Fitting a nanobody to a GntR-type helix-turn-helix domain

The target is a GntR-type helix-turn-helix domain-containing protein from Enterobacteriaceae, a kind of domain that bacterial regulators use to bind DNA. The site considered here poses a mixed chemical problem. Greasy side chains lie close to charged and polar ones, so a binder must cover the first without stranding the second. The binder is a nanobody, which meets the target through three loops, CDR1, CDR2 and CDR3. Every structure and every binding outcome below was computed, and none was measured in a laboratory.

The target sequence is: MGHKPLYRQIADRIREQITCGELKPGDALPTESALQTEFGVSRVTVRQALRQLVEQQILESIQGSGTYVKEERVNYDYFSVNQF

The starting nanobody is: EVQLLESGGGLVQAGDSLRLSCAASGRTSLSISMGWFRQAPGKEREFVAAINVVSDNTYYADSVKGRFTISRDNAKNTVYLQMNSLKPEDTAIYYCAALVSLWATSPADEKEYNYWGQGTQVTVSS

Here is the predicted structure of the unmutated complex.
């Protein structure tokens, strides 16, 4: 659809980066500020996109550290909620 | 992988207009920006214009500002370059390119672009 909300467009592009292997499990995403600049959108829009991906268990937000591609079982990130 | 196909090139006279098209296919949701570059005979390839595919922010080389307009059609995954007031110095092969890196720093830097079309010739006679 040519009229998807911007936050969904951003989320779809990040998801595609993960699917194609440009972003790997455990990788840090660029900062929210860098993503604002890269996509040319507001901070609210970036945060909404990242929130969607965190809710979908694709990304993990680690307070004080950043946003990361969620790892599989036996995850040793700074803070992980998906260890078995 | 993104596949890019340029069209719309040709031979025109100075002062004429021409519209180039770039159709994207494949994993098109990888793209963050789409750009046009050109290479004249015996010269290095240079930036012409770029558009961010989320915000629609546009960027232009100084040599084409006010004469060229980049735009896109989301529904068709197509980017356009409207070239007005063409000059003989605009003669070149025009390339469409796709930038997919989340860490890119400049849409004008050709090294940031991951996928390229084969190019379309534009010739402007005096």
């Amino acid at each position: 659809m040519g009229h998807k909300p911007l936050y969904r467009q951003i989320a779809d592009r990040i998801r595609e980066q993960i699917t194609c292997g440009e972003l790997k499990p455990g990788d840090a995403l660029p900062t929210e500020s860098a993503l604002q600049t890269e996509f040319g959108v507001s901070r609210v829009t970036v945060r909404q996109a990242l929130r969607q991906l965190v809710e979908q268990q694709i990304l993990e937000s680690i307070q004080g550290s950043g946003t990361y591609v969620k790892e599989e079982r036996v995850n040793y990130d700074y803070f992980s909620v998906n260890q078995f | 992988e993104v596949q890019l196909l340029e069209s719309g090139g040709g031979l025109v006279q100075a002062g004429d207009s021409l519209r180039l098209s770039c159709a994207a296919s494949g994993r098109t949701s990888l793209s963050i920006s789409m750009g046009w570059f050109r290479q004249a005979p015996g010269k290095e390839r240079e930036f012409v214009a770029a558009i961010n595919v989320v915000s629609d922010n546009t960027y232009y080389a100084d040599s084409v500002k006010g004469r060229f307009t980049i735009s896109r059609d989301n529904a068709k995954n197509t980017v356009y370059l409207q070239m007005n007031s063409l000059k003989p110095e605009d003669t070149a092969i025009y390339y469409c390119a796709a930038l997919v890196s989340l860490w890119a720093t400049s849409p004008a830097d050709e090294k940031e672009y991951n996928y390229w079309g084969q190019g379309t010739q534009v010739t402007v006679s005096s």

Residues are numbered sequentially along each chain as shown, not by an antibody scheme.

In the starting model, CDR1 of the binder faced the target's helices. Its Arg27 formed a salt bridge with the target's Glu16, Leu30 lay against Glu16, Gln17 and Cys20, and Ile32 covered Glu38 and Phe39. In CDR2, Asn52 and Ser55 used their side chains to hydrogen-bond to the target's backbone at Glu38 and Phe39, while Val54 sat among Ile10, Arg13 and Phe39. In CDR3, Leu102 and Trp103 filled a greasy area that included the target's Leu23 and Pro30. Each candidate below was made from the best design so far, which at first was this starting nanobody.

The first candidate carried S101H, in CDR3. The computed verdict on S101H was reduced binding, so the starting design was kept. Ser101 had only grazed the target's Glu38. His101 reached more residues, Gln17, Glu22 and Glu38, but all of them lightly. A likely reason is that the bulkier ring took up room without gaining a firm contact in return.

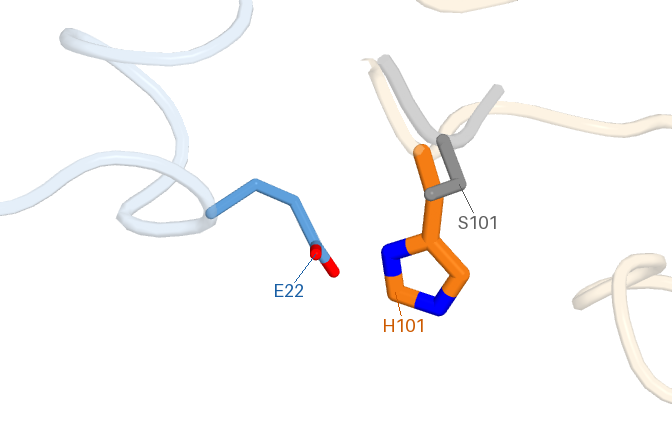
Close-up of S101H, with the old side chain in gray, the new one in orange and the target's Glu22 in blue. Each close-up shows one of several predicted models, with close polar atoms joined by dashes; the discussion ignores those that don't recur across predictions.

The next candidate carried V100T, also in CDR3. Within the binder, this change increased the predicted affinity for the target, and V100T was carried forward. The backbone of residue 100 hydrogen-bonded to the target's Gln17 both before and after. Elsewhere, the binder's Ser29 now rested against Glu16. Threonine is close to valine in size but more polar, which may suit the neighborhood of Gln17, though the contacts alone do not account for the gain.

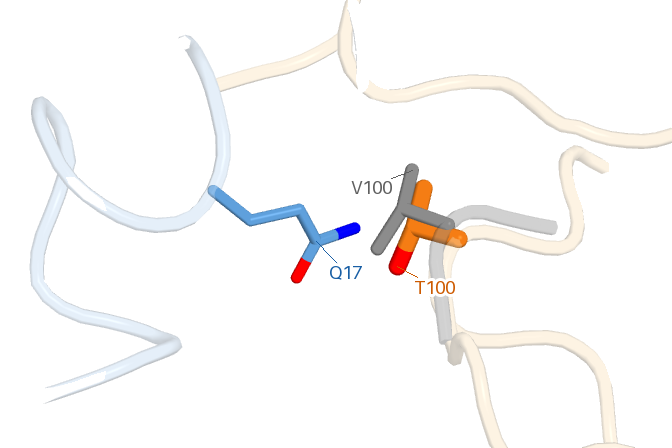
Close-up of V100T beside the target's Gln17.

The next candidate carried R27K/L30R, two replacements in CDR1. For this variant, binding was expected to be weaker than that of the best design so far, which therefore stayed in place. Lys27 only brushed the target's Glu16, where Arg27 had formed a salt bridge. Arg30 gained a salt bridge with Glu22 and still lay against Glu16 and Cys20, but it no longer covered Gln17, and Ser29 lost its contact with Glu16. The new charge pair perhaps did not repay the loss of the old one, but the two replacements were not tested apart.

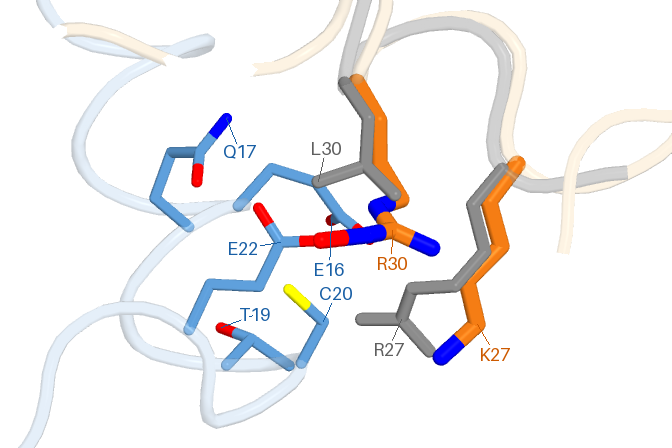
Close-up of L30R and R27K near the target's Glu16, Gln17, Thr19, Cys20 and Glu22.

The next candidate carried W103M, in CDR3. Introduced into the binder, W103M gave a predicted affinity that was severely compromised, and it was not kept. Trp103 had spread over the target's Leu23, Leu29 and Pro30, whereas Met103 covered only Pro30. Methionine is greasy too, but it lacks an aromatic ring, and that probably left much of this patch uncovered.

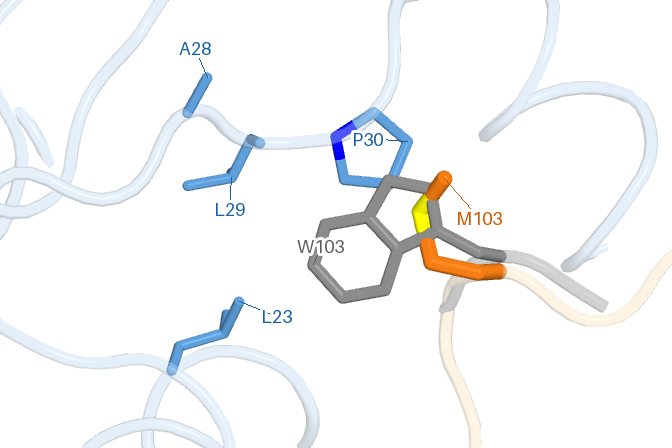
Close-up of W103M against the target's Leu23, Ala28, Leu29 and Pro30.

The next candidate carried N52L, in CDR2. The computed verdict on N52L was improved binding, and the replacement was carried forward. Asn52 had hydrogen-bonded through its side chain to the target's backbone at Glu38 and had lain against Phe39. Leu52 gave up that bond and made only light contact with Thr37, Glu38, Phe39 and Gly40. Nearby, Val53 now rested on Arg13, Val54 reached Leu6 instead of Arg13, and the backbone of Ser29 hydrogen-bonded to Arg13 while its contact with Glu16 was lost. These shifts may have helped, but the contacts at position 52 itself do not explain the result.

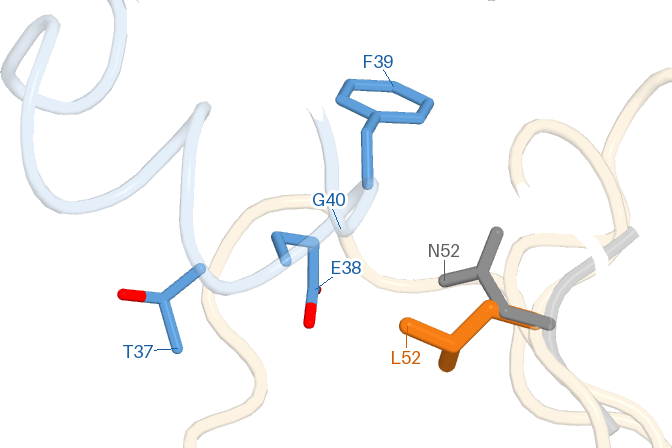
Close-up of N52L near the target's Thr37, Glu38, Phe39 and Gly40.

The next candidate carried A104P, in CDR3. Within the binder, this change sharply decreased the predicted affinity for the target, and it was set aside. The backbone of Ala104 had hydrogen-bonded to the target's Glu38. Pro104 could not be placed reliably in the model, so its contacts cannot be read. Proline's ring restricts the shapes a backbone can take, which may have disturbed this part of the loop.

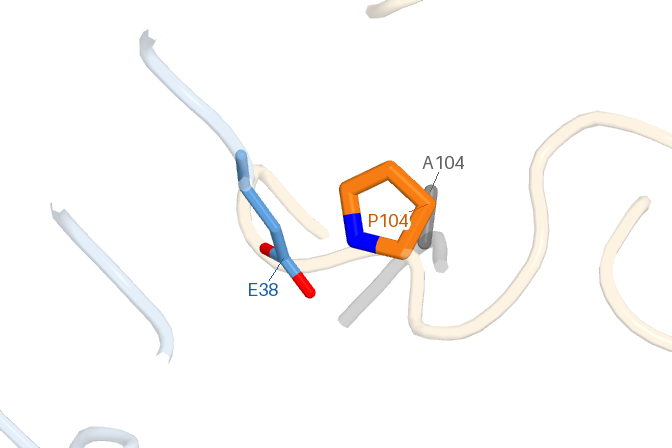
Close-up of A104P near the target's Glu38.

The next candidate carried S31I/W103F, one replacement in CDR1 and one in CDR3. For this variant, binding was expected to be stronger than that of the best design so far, and both changes were carried forward. The backbone of residue 31 kept its hydrogen bond to the target's Arg13. Phe103 lay against Leu23, Leu29 and Pro30, where Trp103 had most recently covered Ala28, Leu29 and Pro30. Val54 regained Arg13, while Ser29 and Val53 lost it. Phenylalanine kept an aromatic ring on the greasy patch, which fits the result, but the pair does not show which replacement brought the gain.

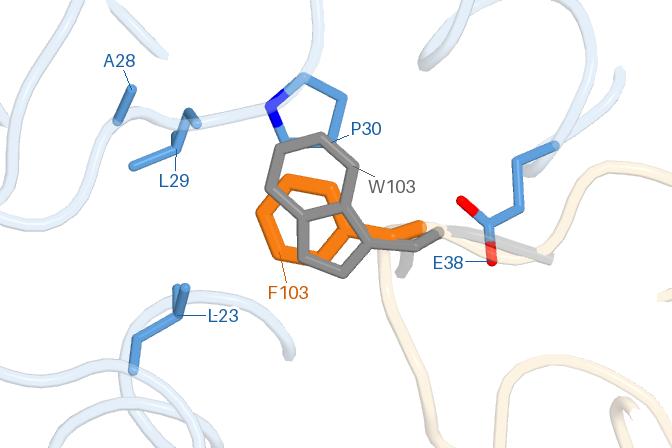
Close-up of W103F near the target's Leu23, Ala28, Leu29, Pro30 and Glu38.

The next candidate carried A104V, in CDR3. Introduced into the binder, A104V gave a predicted affinity that was compromised, so alanine stayed. Ala104 by now made only slight contact with the target's Glu38. Val104 pressed more fully against it, while the neighboring Leu102 lost its contact with Ile14. Placing a larger, greasy side chain against a charged one was probably a poor match.

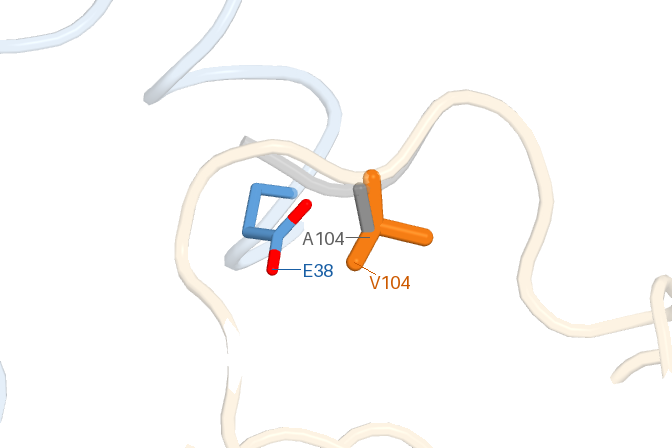
Close-up of A104V near the target's Glu38.

The next candidate carried S29L, in CDR1. The computed verdict on S29L was improved binding, and leucine was carried forward. Ser29 had met the target's Arg13 and Glu16 only lightly, whereas Leu29 lay firmly against both. In CDR2, Val53 took over from Val54 in touching Arg13. The larger side chain probably covered more of the target's surface, including the carbon-rich stretches of those two long residues.

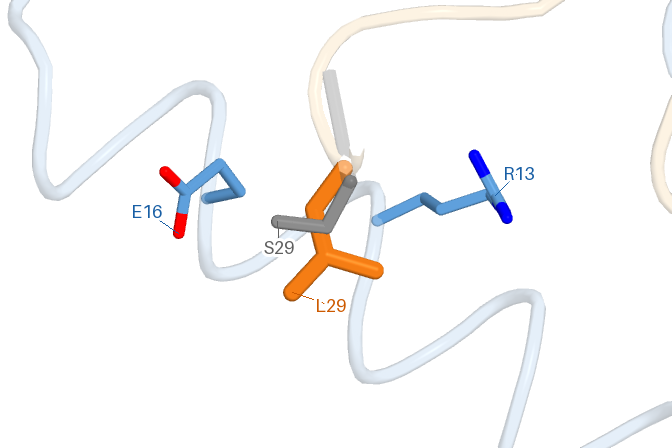
Close-up of S29L against the target's Arg13 and Glu16.

The next candidate carried R27K/V54S, in CDR1 and CDR2. Within the binder, these changes sharply decreased the predicted affinity for the target, and neither was kept. Arg27 had formed its salt bridge with the target's Glu16 and lain against Cys20, while Val54 had nestled among Leu6, Gln9, Ile10 and Phe39. Neither new residue could be placed with confidence. Serine is smaller and more polar than valine, a likely handicap in a largely greasy pocket, but the share owed to each replacement is unknown.

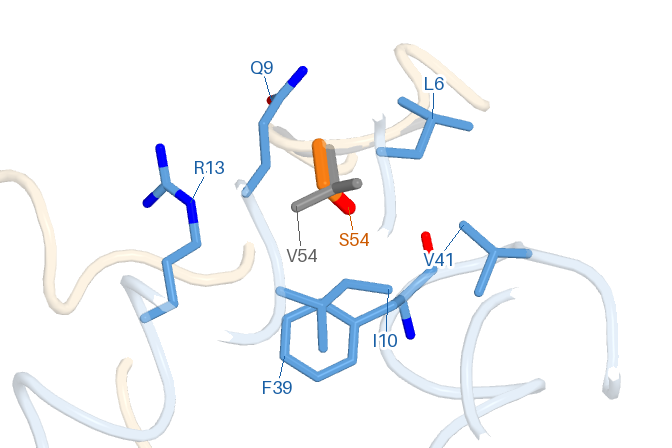
Close-up of V54S, laid onto the earlier design's pose, near the target's Leu6, Gln9, Ile10, Arg13, Phe39 and Val41.

The next candidate carried F103I, in CDR3. For this variant, binding was expected to be weaker than that of the best design so far, and phenylalanine was retained. Phe103 had covered the target's Leu23, Leu29 and Pro30. Ile103 only skimmed Pro30 and Glu38, and Leu102 lost Ile14. As with methionine, a greasy side chain without an aromatic ring seems to have been a poor substitute.

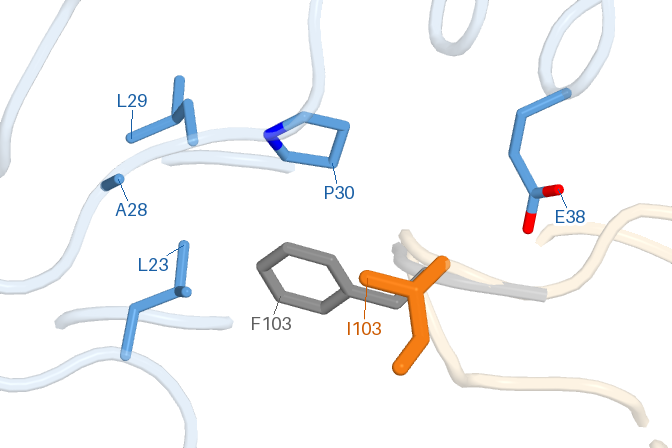
Close-up of F103I near the target's Leu23, Ala28, Leu29, Pro30 and Glu38.

The next candidate carried I31L, in CDR1. Introduced into the binder, I31L gave a predicted affinity that was conserved, and with no gain to bank, isoleucine stayed. The backbone hydrogen bond from residue 31 to the target's Arg13 was present in both models. Leucine and isoleucine have the same size and the same greasy character, which probably explains the tie.

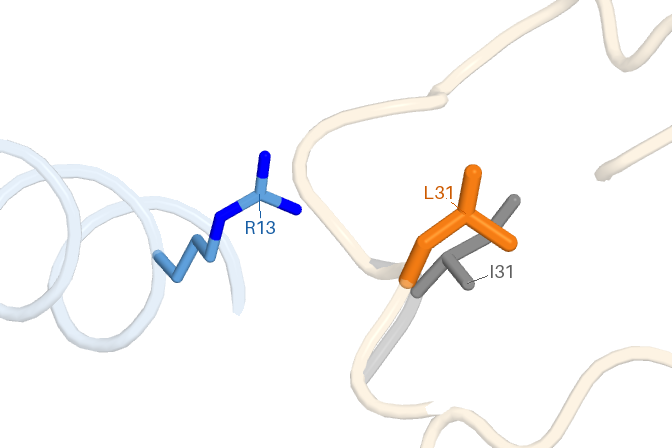
Close-up of I31L near the target's Arg13.

The next candidate carried L29Y/S55G, in CDR1 and CDR2. The computed verdict on L29Y/S55G was reduced binding, so both original residues remained. Tyr29 gained a hydrogen bond to the target's Lys4 and stayed against Glu16, but it left Arg13. Gly55 kept a backbone-to-backbone hydrogen bond with Phe39, yet the bond from the serine side chain and the contact with Gly40 were gone. Leu102 also lost Ile14. Glycine has no side chain to replace what serine offered, which may be part of the cost, but the pair cannot be separated.

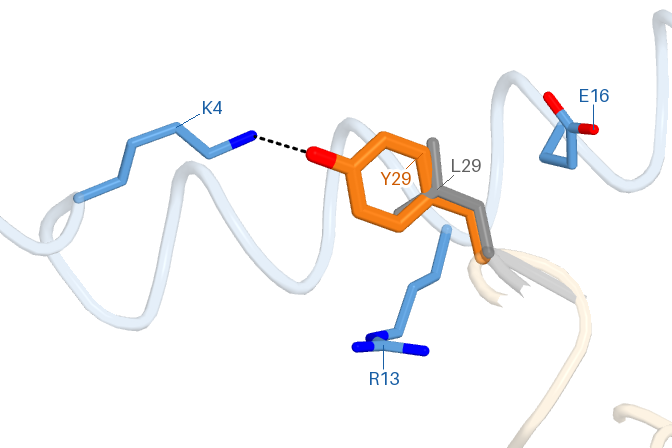
Close-up of L29Y near the target's Lys4, Arg13 and Glu16.

The next candidate carried S101N, in CDR3. Within the binder, this change did not alter the predicted affinity for the target, and serine stayed. Both Ser101 and Asn101 made only marginal contact with Glu38. One small polar residue replaced another at the edge of the interface, so little was probably at stake.

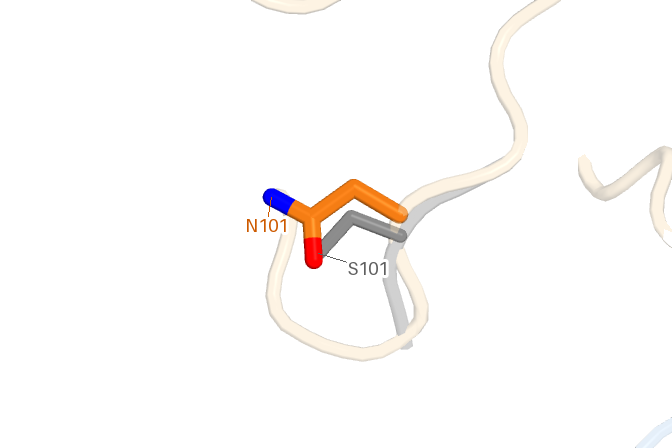
Close-up of S101N, with no target residue close enough to be drawn.

The next candidate carried L52N, in CDR2, which restored the starting residue. For this variant, binding was expected to be on par with that of the best design so far, and leucine was left in place. Asn52 regained its side-chain hydrogen bond to the backbone of the target's Glu38 and its contact with Phe39, and Val54 replaced Val53 against Arg13. The bond regained and the greasy side chain lost perhaps offset each other. The earlier benefit of N52L may therefore have depended on the rest of the design at that point.

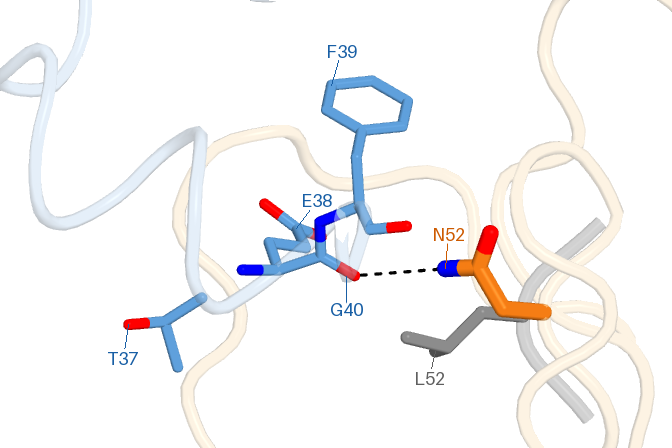
Close-up of L52N near the target's Thr37, Glu38, Phe39 and Gly40.

The next candidate carried A104G, in CDR3. Introduced into the binder, A104G gave a predicted affinity that was conserved, and alanine stayed. Each residue touched the target's Glu38 only faintly. Glycine and alanine are both small, so the swap probably disturbed little.

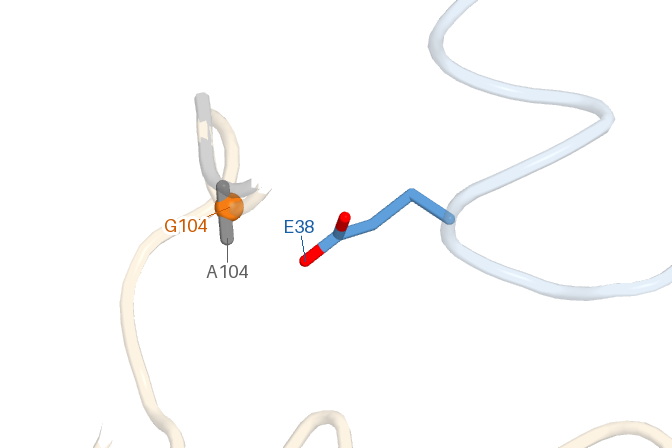
Close-up of A104G near the target's Glu38.

The next candidate carried F103W, in CDR3, which restored the starting residue there. The computed verdict on F103W was unchanged binding, and phenylalanine was kept. Trp103 covered the same three target residues as Phe103, namely Leu23, Leu29 and Pro30, although Leu102 lost Ile14. Either aromatic ring apparently serves this patch.

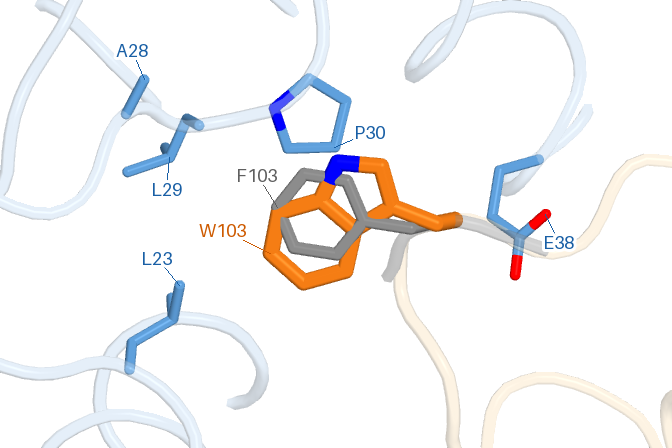
Close-up of F103W near the target's Leu23, Ala28, Leu29, Pro30 and Glu38.

The next candidate carried I32R, in CDR1. Within the binder, this change decreased the predicted affinity for the target, and isoleucine stayed. Arg32 still lay against the target's Glu38 and Phe39, and it added a salt bridge with Glu38 and a side-chain hydrogen bond to that residue's backbone. On contacts alone it looked richer. One possible reason for the loss is the cost of pulling a charged group out of water beside greasy Phe39.

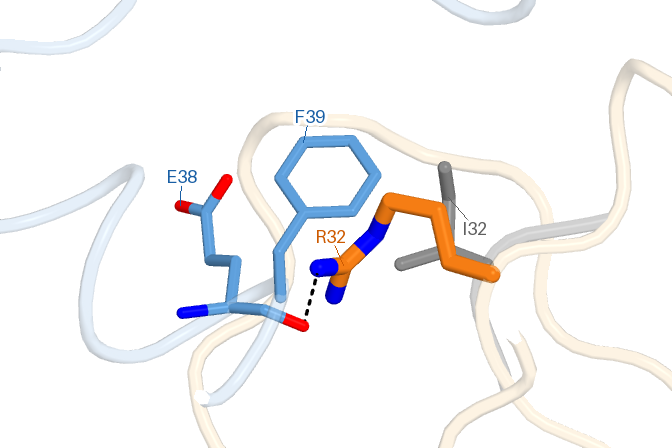
Close-up of I32R near the target's Glu38 and Phe39.

The overall best was thus the design carrying S29L, S31I, N52L, V100T and W103F, predicted to bind far better than the starting nanobody: EVQLLESGGGLVQAGDSLRLSCAASGRTLLIISMGWFRQAPGKEREFVAAILVVSDNTYYADSVKGRFTISRDNAKNTVYLQMNSLKPEDTAIYYCAALTSLFATSPADEKEYNYWGQGTQVTVSS

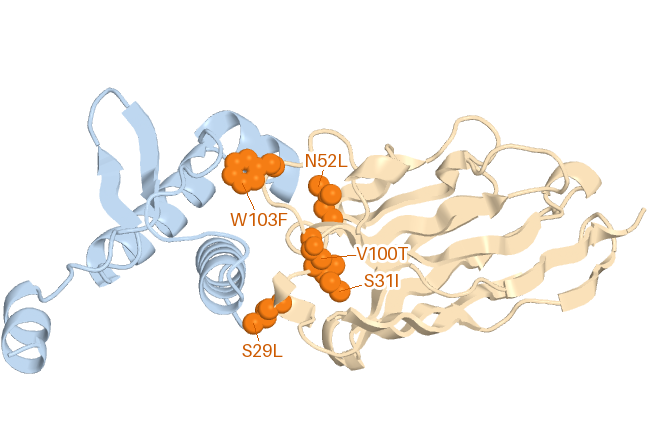
The whole final complex, with the target in pale blue, the binder in pale orange and the side chains that differ from the start as orange spheres.

What does this target want from a binder? The clearest lesson concerns position 103, which faces the target's Leu23, Leu29 and Pro30. The predictions favor an aromatic side chain there, with phenylalanine and tryptophan about equal, and disfavor methionine and isoleucine. Beside it, Leu102 also fills greasy space in the model, though it was never varied.

In CDR1, the predictions favor leucine over serine at position 29, against Arg13 and Glu16, and a greasy residue rather than arginine at position 32, over Phe39. At position 31, isoleucine and leucine scored alike, but the gain that arrived with isoleucine was shared with a change at 103. Arg27 is worth keeping for its salt bridge with Glu16. Both candidates with lysine there fared worse, though each carried a second change.

In CDR2, Val54 in its largely greasy pocket and Ser55 at the backbone of Phe39 look valuable, again with the doubt that comes from paired changes. Position 52 accepted either leucine or asparagine in the later design. In CDR3, threonine was favored over valine at position 100, small residues suited position 104, where valine and especially proline did not, and position 101 took serine or asparagine but not histidine.

The broader advice is to cover the greasy patches with well-matched side chains, keep the salt bridge to Glu16, and avoid bulk or rigidity near Glu38 in CDR3. An added charge pair or hydrogen bond is no guarantee of a better prediction, as the arginine at position 32 showed.